Biochemist: The target is a VRR-NUC domain-containing protein from Candidatus Magasanikbacteria, possibly just one domain of it: MRPKSLKEKQIRQQVISYIKMKGYFWWYNLQGLGCFLGLPDIFLLCKGQLLGIEFKTEKGMQSDMQKNFEQLFGEHGGLYYVVRKLEDFLEIEKIFNYKIWRKSSISKSTS

The starting binder is a nanobody: QVQLVESGGGLVQPGRSLRLSCAASGYTLKFKQIAWYRQAPGKQRELVASITNGGSTYYADSVKGRFTISRDNGKNTVYLQMNSLKPEDTAVYYCNVFLRGYWGQGTQVTVSS

In silico complex, binder last:
Amino acid sequence: MRPKSLKEKQIRQQVISYIKMKGYFWWYNLQGLGCFLGLPDIFLLCKGQLLGIEFKTEKGMQSDMQKNFEQLFGEHGGLYYVVRKLEDFLEIEKIFNYKIWRKSSISKSTS
Amino acid sequence: QVQLVESGGGLVQPGRSLRLSCAASGYTLKFKQIAWYRQAPGKQRELVASITNGGSTYYADSVKGRFTISRDNGKNTVYLQMNSLKPEDTAVYYCNVFLRGYWGQGTQVTVSS
Repeated sequence: MRPKSLKEKQIRQQVISYIKMKGYFWWYNLQGLGCFLGLPDIFLLCKGQLLGIEFKTEKGMQSDMQKNFEQLFGEHGGLYYVVRKLEDFLEIEKIFNYKIWRKSSISKSTS
Repeated sequence: QVQLVESGGGLVQPGRSLRLSCAASGYTLKFKQIAWYRQAPGKQRELVASITNGGSTYYADSVKGRFTISRDNGKNTVYLQMNSLKPEDTAVYYCNVFLRGYWGQGTQVTVSS
């Protein structure tokens, strides 16, 4: 696995701090024996949808293992995002409307 | 670097409809979240609608109820059906993989009497 840059670590820390402040359900993927190769930095589960989030600098590239995971994850209904700044995560948040009480009170709407 | 090709724009009168298409060759859209954006002269590009690989949709408040995003994975194409068009919808429309920073030429939509 390629070493993380200091700028990438800063981006990750900023976004994860925001995620923690909002109280979202998320966890780190720590690389170890038996892990699927190419896992994103974190998973976040929202309203039954599993999101994989990989943090990169503006010029950072996914490894071949990360690209392979992204493809398989998408084929099985997962959503995979490369997040390069806080604003990227804010766009994800806007789309998925992570306010739990509002979604838990909504009946099943098809539109 | 993959680019998606937009088509279906034109000049129409207010209240009419257009359907935009977003197509790719050599790149599979099926597993990607695809979004439509638009940019009017002198304004920033804005997110209009998106559709996930699982079919979940998002619409900006300004277009909700009038626009419908859909996908046809068999044709490797994503559509934006735009009904009840208003002059305020005049813009260049772009499709892209959500959060991707590369932009094509887009397709012009002009709504005017």

With residues numbered sequentially along each chain, where does it sit?

Structural biologist: On a surface of helices, strands and loops. In the binder's CDR1, F31 lies against target G74 and E75, K32 forms a salt bridge with target E70, and Q33 rests on target Y81 and hydrogen-bonds to it. In CDR2, T52 meets target L79, N53 hydrogen-bonds to the backbone of target G74 and G78, and Y58 covers target K94 and I95. CDR3's F98 and L99 share target Y81, E91 and I92, while F98 and framework L47 reach target I95. All structures and outcomes here are computed, not measured in a laboratory.

Biochemist: The start is our incumbent. In what direction, if any, would T52Y move predicted binding?

Structural biologist: Downward. Threonine rests against target L79, but with tyrosine the complex cannot be placed reliably. The ring may be too large, though there are no dependable contacts to show it.

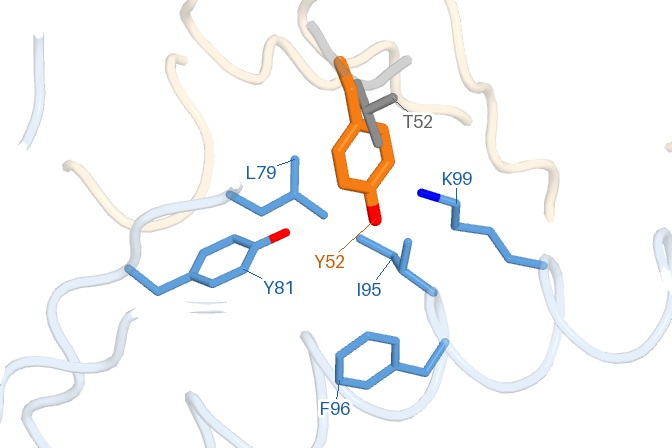
T52Y near target L79, Y81, I95, F96 and K99, with the old side chain gray, the new one orange and target residues blue. Dashes in these pictures mark polar contacts in a single prediction; the text counts only contacts that most of the models share.

Biochemist: What is your verdict on T52F: a help, a hindrance or neither?

Structural biologist: A predicted hindrance. Phenylalanine keeps target L79 and adds I95 and F96, yet the extra hydrophobic contact does not pay. Both aromatics lose, which suggests limited room.

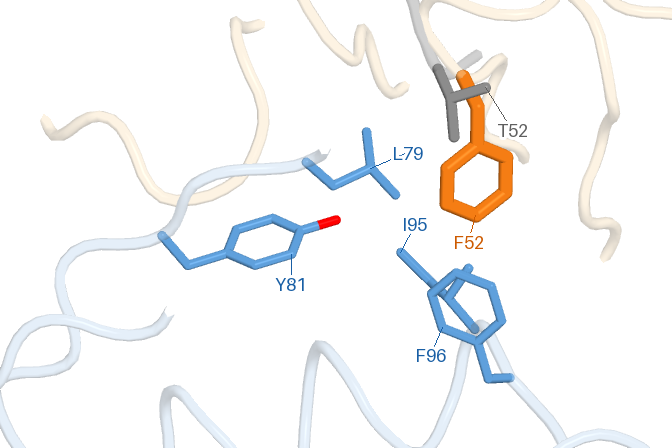
T52F with target L79, Y81, I95 and F96.

Biochemist: Compare F31Y with the incumbent. Which is expected to bind more tightly?

Structural biologist: Neither; they look equivalent. The ring keeps target E75 and trades G74 for Q71. This polar stretch of helix seems to accommodate the added hydroxyl.

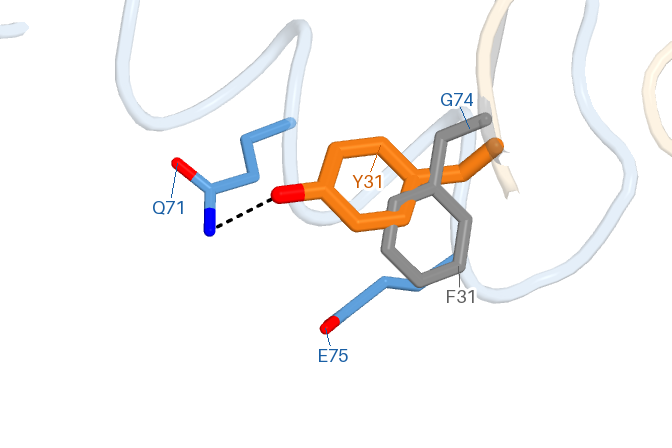
F31Y with target Q71, G74 and E75.

Biochemist: Which way does Y58L move modelled binding, if at all?

Structural biologist: Sharply downward. Tyrosine lies across target K94 and I95, whereas the leucine variant finds no trustworthy arrangement. A flat ring can cover both a lysine's carbon chain and an isoleucine, and leucine may be a poor shape for that.

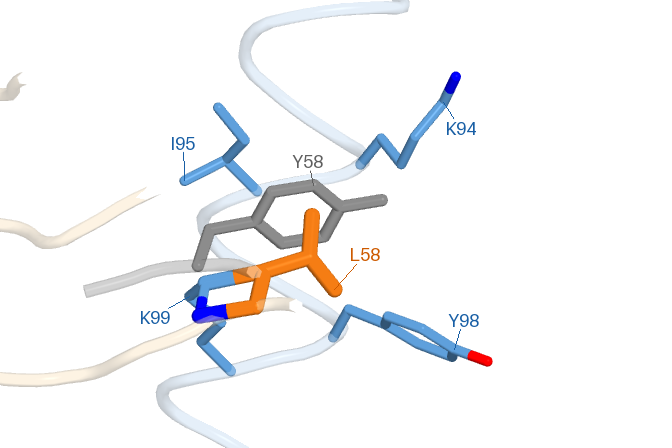
Y58L with target K94, I95, Y98 and K99.

Biochemist: Does T52N help, hinder or do neither?

Structural biologist: Neither, by the prediction. Asparagine touches target L79 just as threonine does. Since this small polar residue is tolerated and the rings are not, size probably matters more here than hydrophobicity.

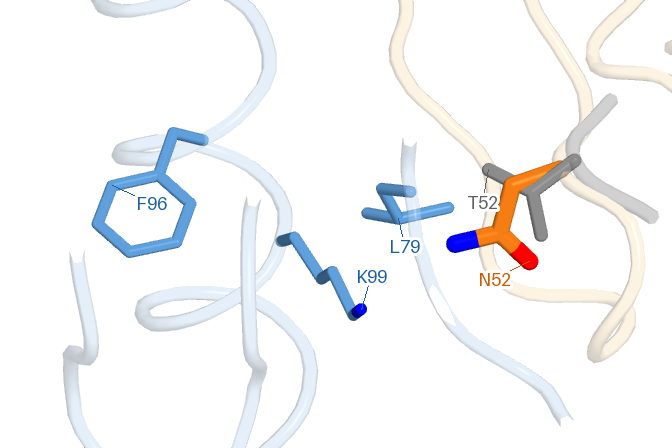
T52N with target L79, F96 and K99.

Biochemist: Between N53T and the incumbent, which is the tighter predicted binder?

Structural biologist: They come out about level. Asparagine's hydrogen bonds to the backbone of target G74 and G78 disappear, and threonine only grazes those residues and L79. The contacts don't explain why that costs so little.

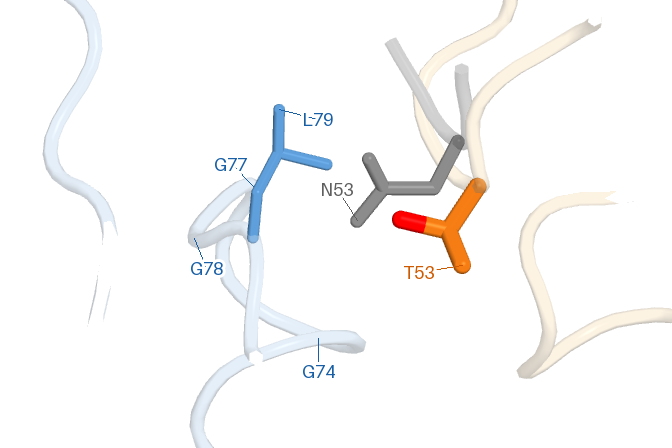
N53T with target G74, G77, G78 and L79.

Biochemist: Where would S50K, in CDR2, take the computed binding?

Structural biologist: A long way down. Serine just brushes target I95, and with lysine no binding mode emerges with any certainty. I suspect a long, charged side chain is hard to house beside that hydrophobic residue.

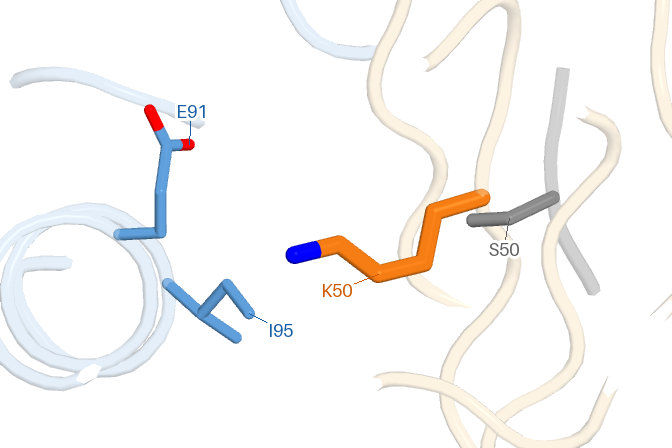
S50K with target E91 and I95.

Biochemist: And your verdict on G101R, in CDR3?

Structural biologist: A predicted help. Glycine makes no lasting contact, while arginine forms salt bridges with target E58 and D88 and lies against R84. Target R84 and K85 put positive charge nearby, but pairing with the two acids appears to outweigh the repulsion. The G101R variant becomes the incumbent.

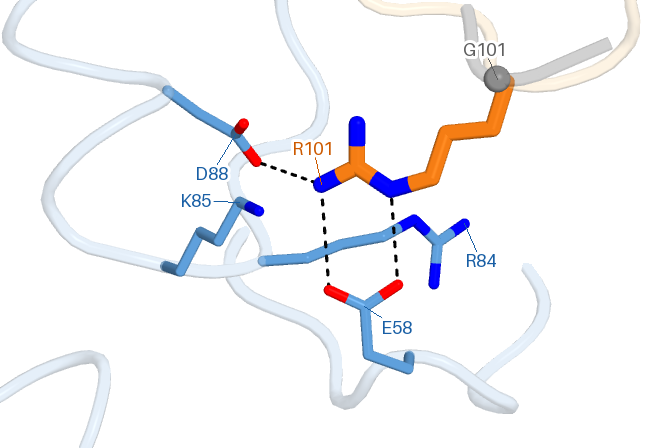
G101R with target E58, R84, K85 and D88.

Biochemist: Set F31Y against this new incumbent. Which should bind more tightly?

Structural biologist: Again the predictions are equivalent. Phenylalanine touches target G74 and E75; tyrosine keeps both, adds Q71 and hydrogen-bonds to E75. That bond may merely replace one to water, so F31 stays.

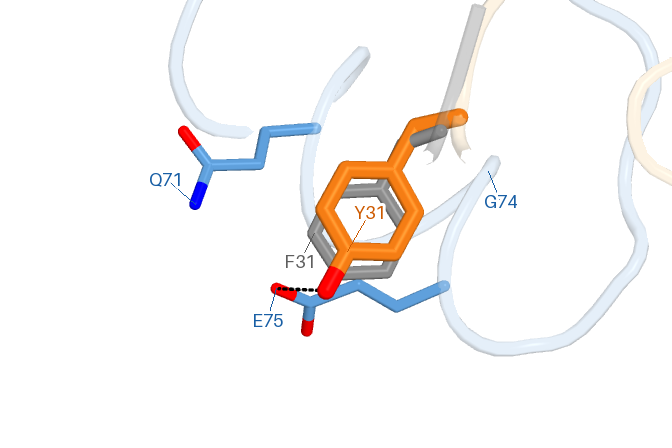
F31Y on the G101R design, with target Q71, G74 and E75.

Biochemist: In what direction does Q33T move predicted binding?

Structural biologist: Strongly upward. Threonine, like glutamine, rests on target Y81 and hydrogen-bonds to it. Elsewhere, binder F31 gains target Q71 and binder L47 loses target I95. Those contacts hardly explain so large a gain, but a shorter, less flexible side chain may make the same bond with a better fit. The incumbent now carries Q33T and G101R.

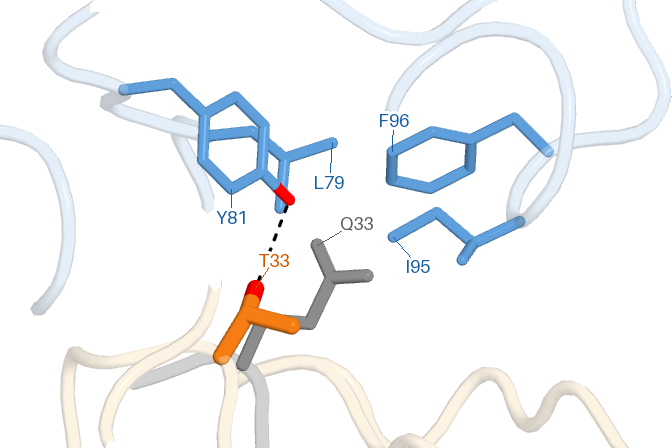
Q33T with target L79, Y81, I95 and F96.

Biochemist: Is K30L, in CDR1, a help, a hindrance or neither?

Structural biologist: Neither, as modelled. Lysine has no consistent contact with the target, and nor does leucine, so removing the charge presumably alters little at the interface.

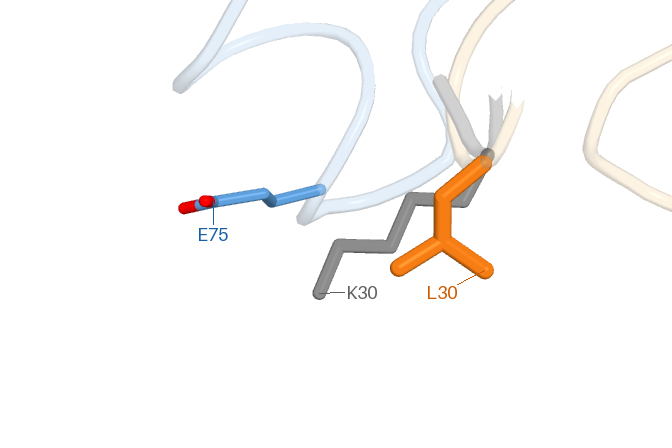
K30L with target E75.

Biochemist: Which is predicted to hold the target more tightly, S50I or the incumbent?

Structural biologist: The incumbent. Isoleucine turns serine's glancing touch on target I95 into real packing, but binder T52 loses a contact it has by now made with target F96. As with lysine, added bulk may disturb the fit around it.

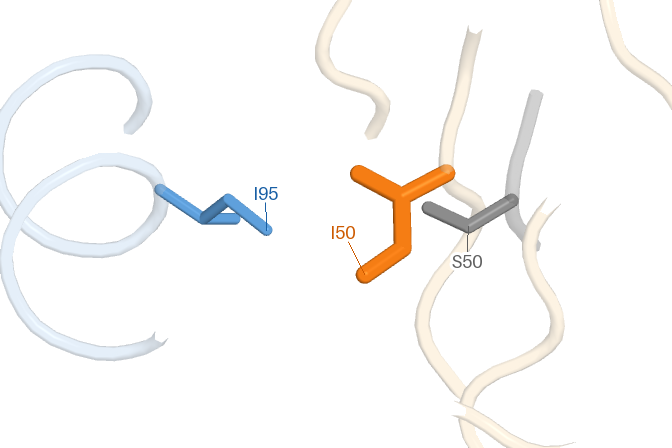
S50I with target I95.

Biochemist: Would S56T, in CDR2, shift the expected binding either way?

Structural biologist: No, it stays about where it is. Serine and threonine both only skim target Q49, so the extra methyl group probably has little to engage.

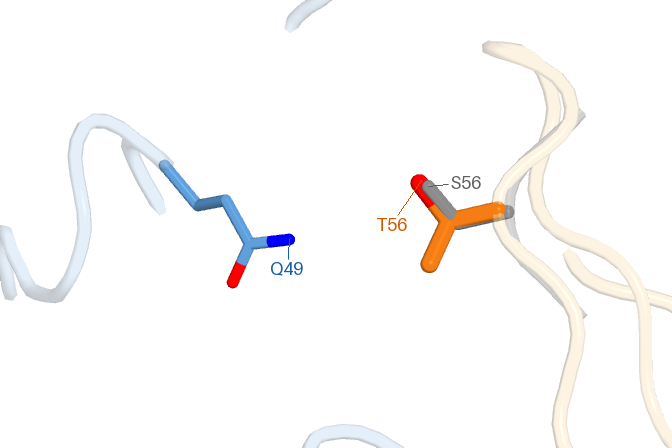
S56T with target Q49.

Biochemist: How do you judge N53D: help, hindrance or neither?

Structural biologist: A hindrance in the prediction. The hydrogen bonds to target G74 and G78 go, and aspartate settles on nothing else. Threonine loses those bonds without a clear penalty, so the likelier problem is negative charge, which backbone carbonyl oxygens would repel.

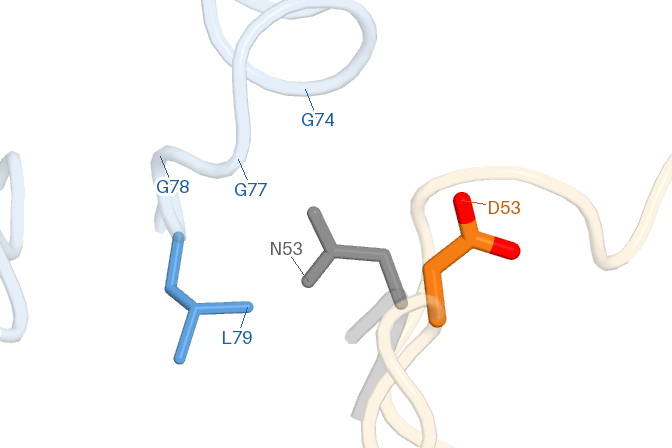
N53D with target G74, G77, G78 and L79.

Biochemist: Compare Y58G with the incumbent. Which has the stronger modelled binding?

Structural biologist: The incumbent. Tyrosine's cover of target K94 and I95 is gone, and glycine comes only faintly into contact with target Y98. Binder L47 picks up target K94 and binder S50 closes on target I95, which may partly compensate for the missing ring.

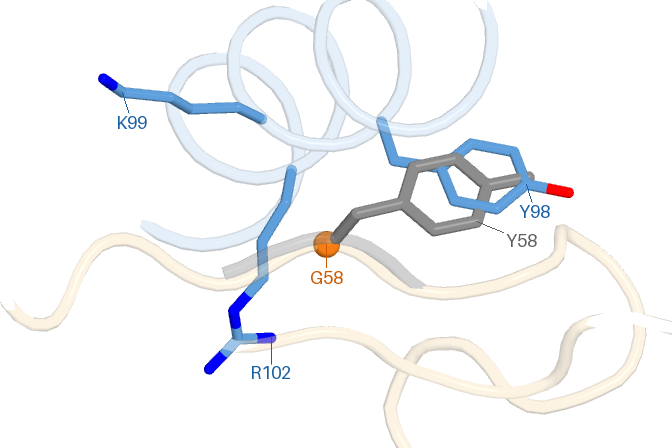
Y58G, with the old binder laid onto the new pose, beside target Y98, K99 and R102.

Biochemist: Which way does Y58R send predicted binding?

Structural biologist: Steeply downward. Arginine keeps target I95 and hydrogen-bonds to its backbone, but loses K94, whose positive charge may repel it. Leucine, glycine and arginine all fall short, so the aromatic ring seems to be what suits this spot.

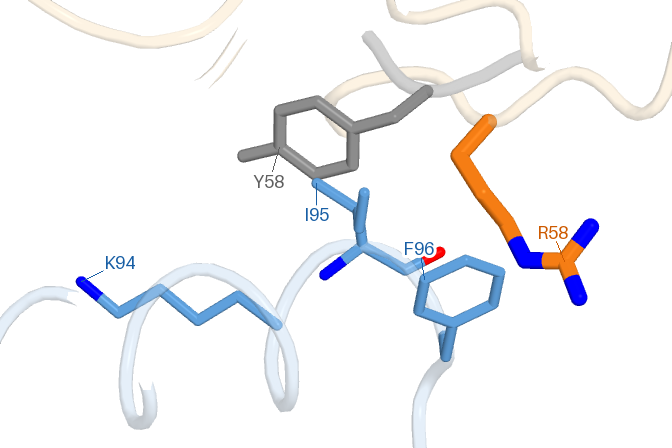
Y58R with target K94, I95 and F96.

Biochemist: What is the verdict on T33A?

Structural biologist: A large predicted hindrance. Alanine still touches target Y81 but cannot hydrogen-bond to it. Binder F31 loses target Q71 and binder T52 loses target L79, although binder R101 gains a hydrogen bond to the backbone of target E58. Shortness alone is apparently not enough; threonine's hydroxyl and branched shape probably matter too.

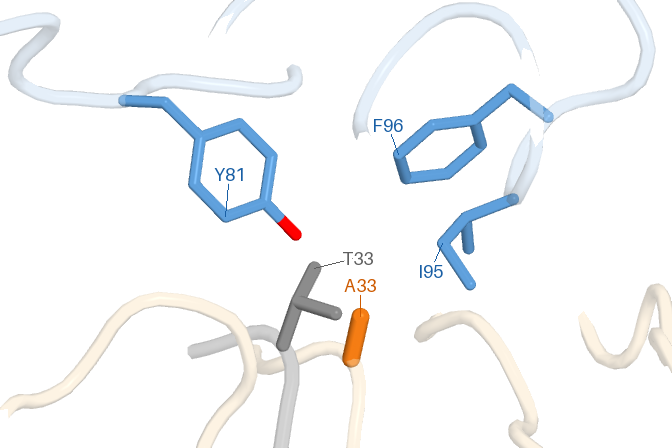
T33A with target Y81, I95 and F96.

Biochemist: Of F98Y and the incumbent, which is expected to bind more tightly?

Structural biologist: Neither stands out. The ring keeps target Y81, E91, I92 and I95, and the hydroxyl adds a hydrogen bond to E91. Binder L47 gains target E91 and I95, but binder F31 loses target Q71 and binder L99 loses target Y81. These changes may cancel, and F98 stays.

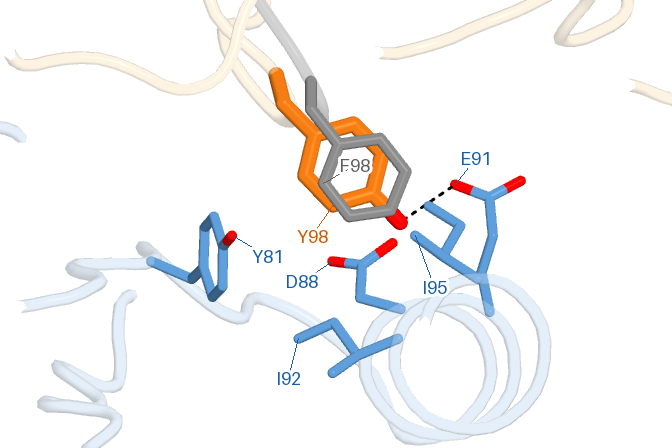
F98Y with target Y81, D88, E91, I92 and I95.

Biochemist: Which design comes out best overall?

Structural biologist: The one carrying Q33T and G101R: QVQLVESGGGLVQPGRSLRLSCAASGYTLKFKTIAWYRQAPGKQRELVASITNGGSTYYADSVKGRFTISRDNGKNTVYLQMNSLKPEDTAVYYCNVFLRRYWGQGTQVTVSS

It is predicted to bind far better than the start, and its interface is modelled with confidence.

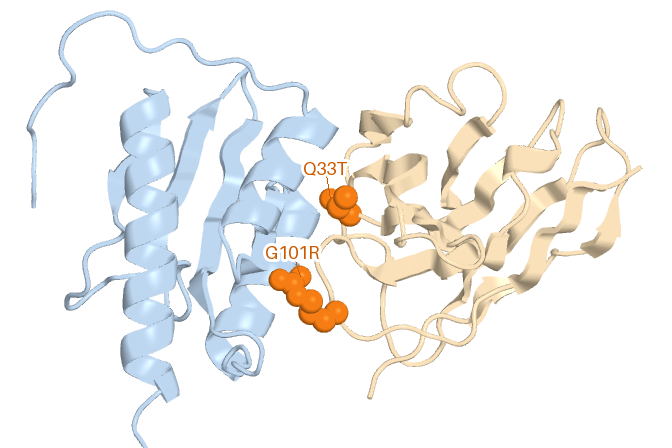
The final complex, with the target pale blue, the binder pale orange and the side chains that differ from the start as orange spheres.

Biochemist: So what does this target want from a binder?

Structural biologist: The predictions favor a hydrophobic core with well-placed polar groups. Binder position 33 does best with threonine, short and able to hydrogen-bond to target Y81. Position 101 benefits from arginine, which reaches target E58 and D88. Position 58 wants its tyrosine over target K94 and I95, and position 98 takes either phenylalanine or tyrosine against target Y81, E91, I92 and I95. Binder L99 beside it and the salt bridge from binder K32 to target E70 also belong to the interface, though no trial tests them.

Around these, the predictions favor serine at binder position 50, threonine or asparagine at 52, and a neutral polar residue at 53. Position 31 accepts either aromatic tried, and the swaps at 30 and 56 make little difference. Avoid bulk at 50 and 52, negative charge at 53, alanine at 33 and loss of the ring at 58. An added contact or hydrogen bond does not by itself bring tighter predicted binding.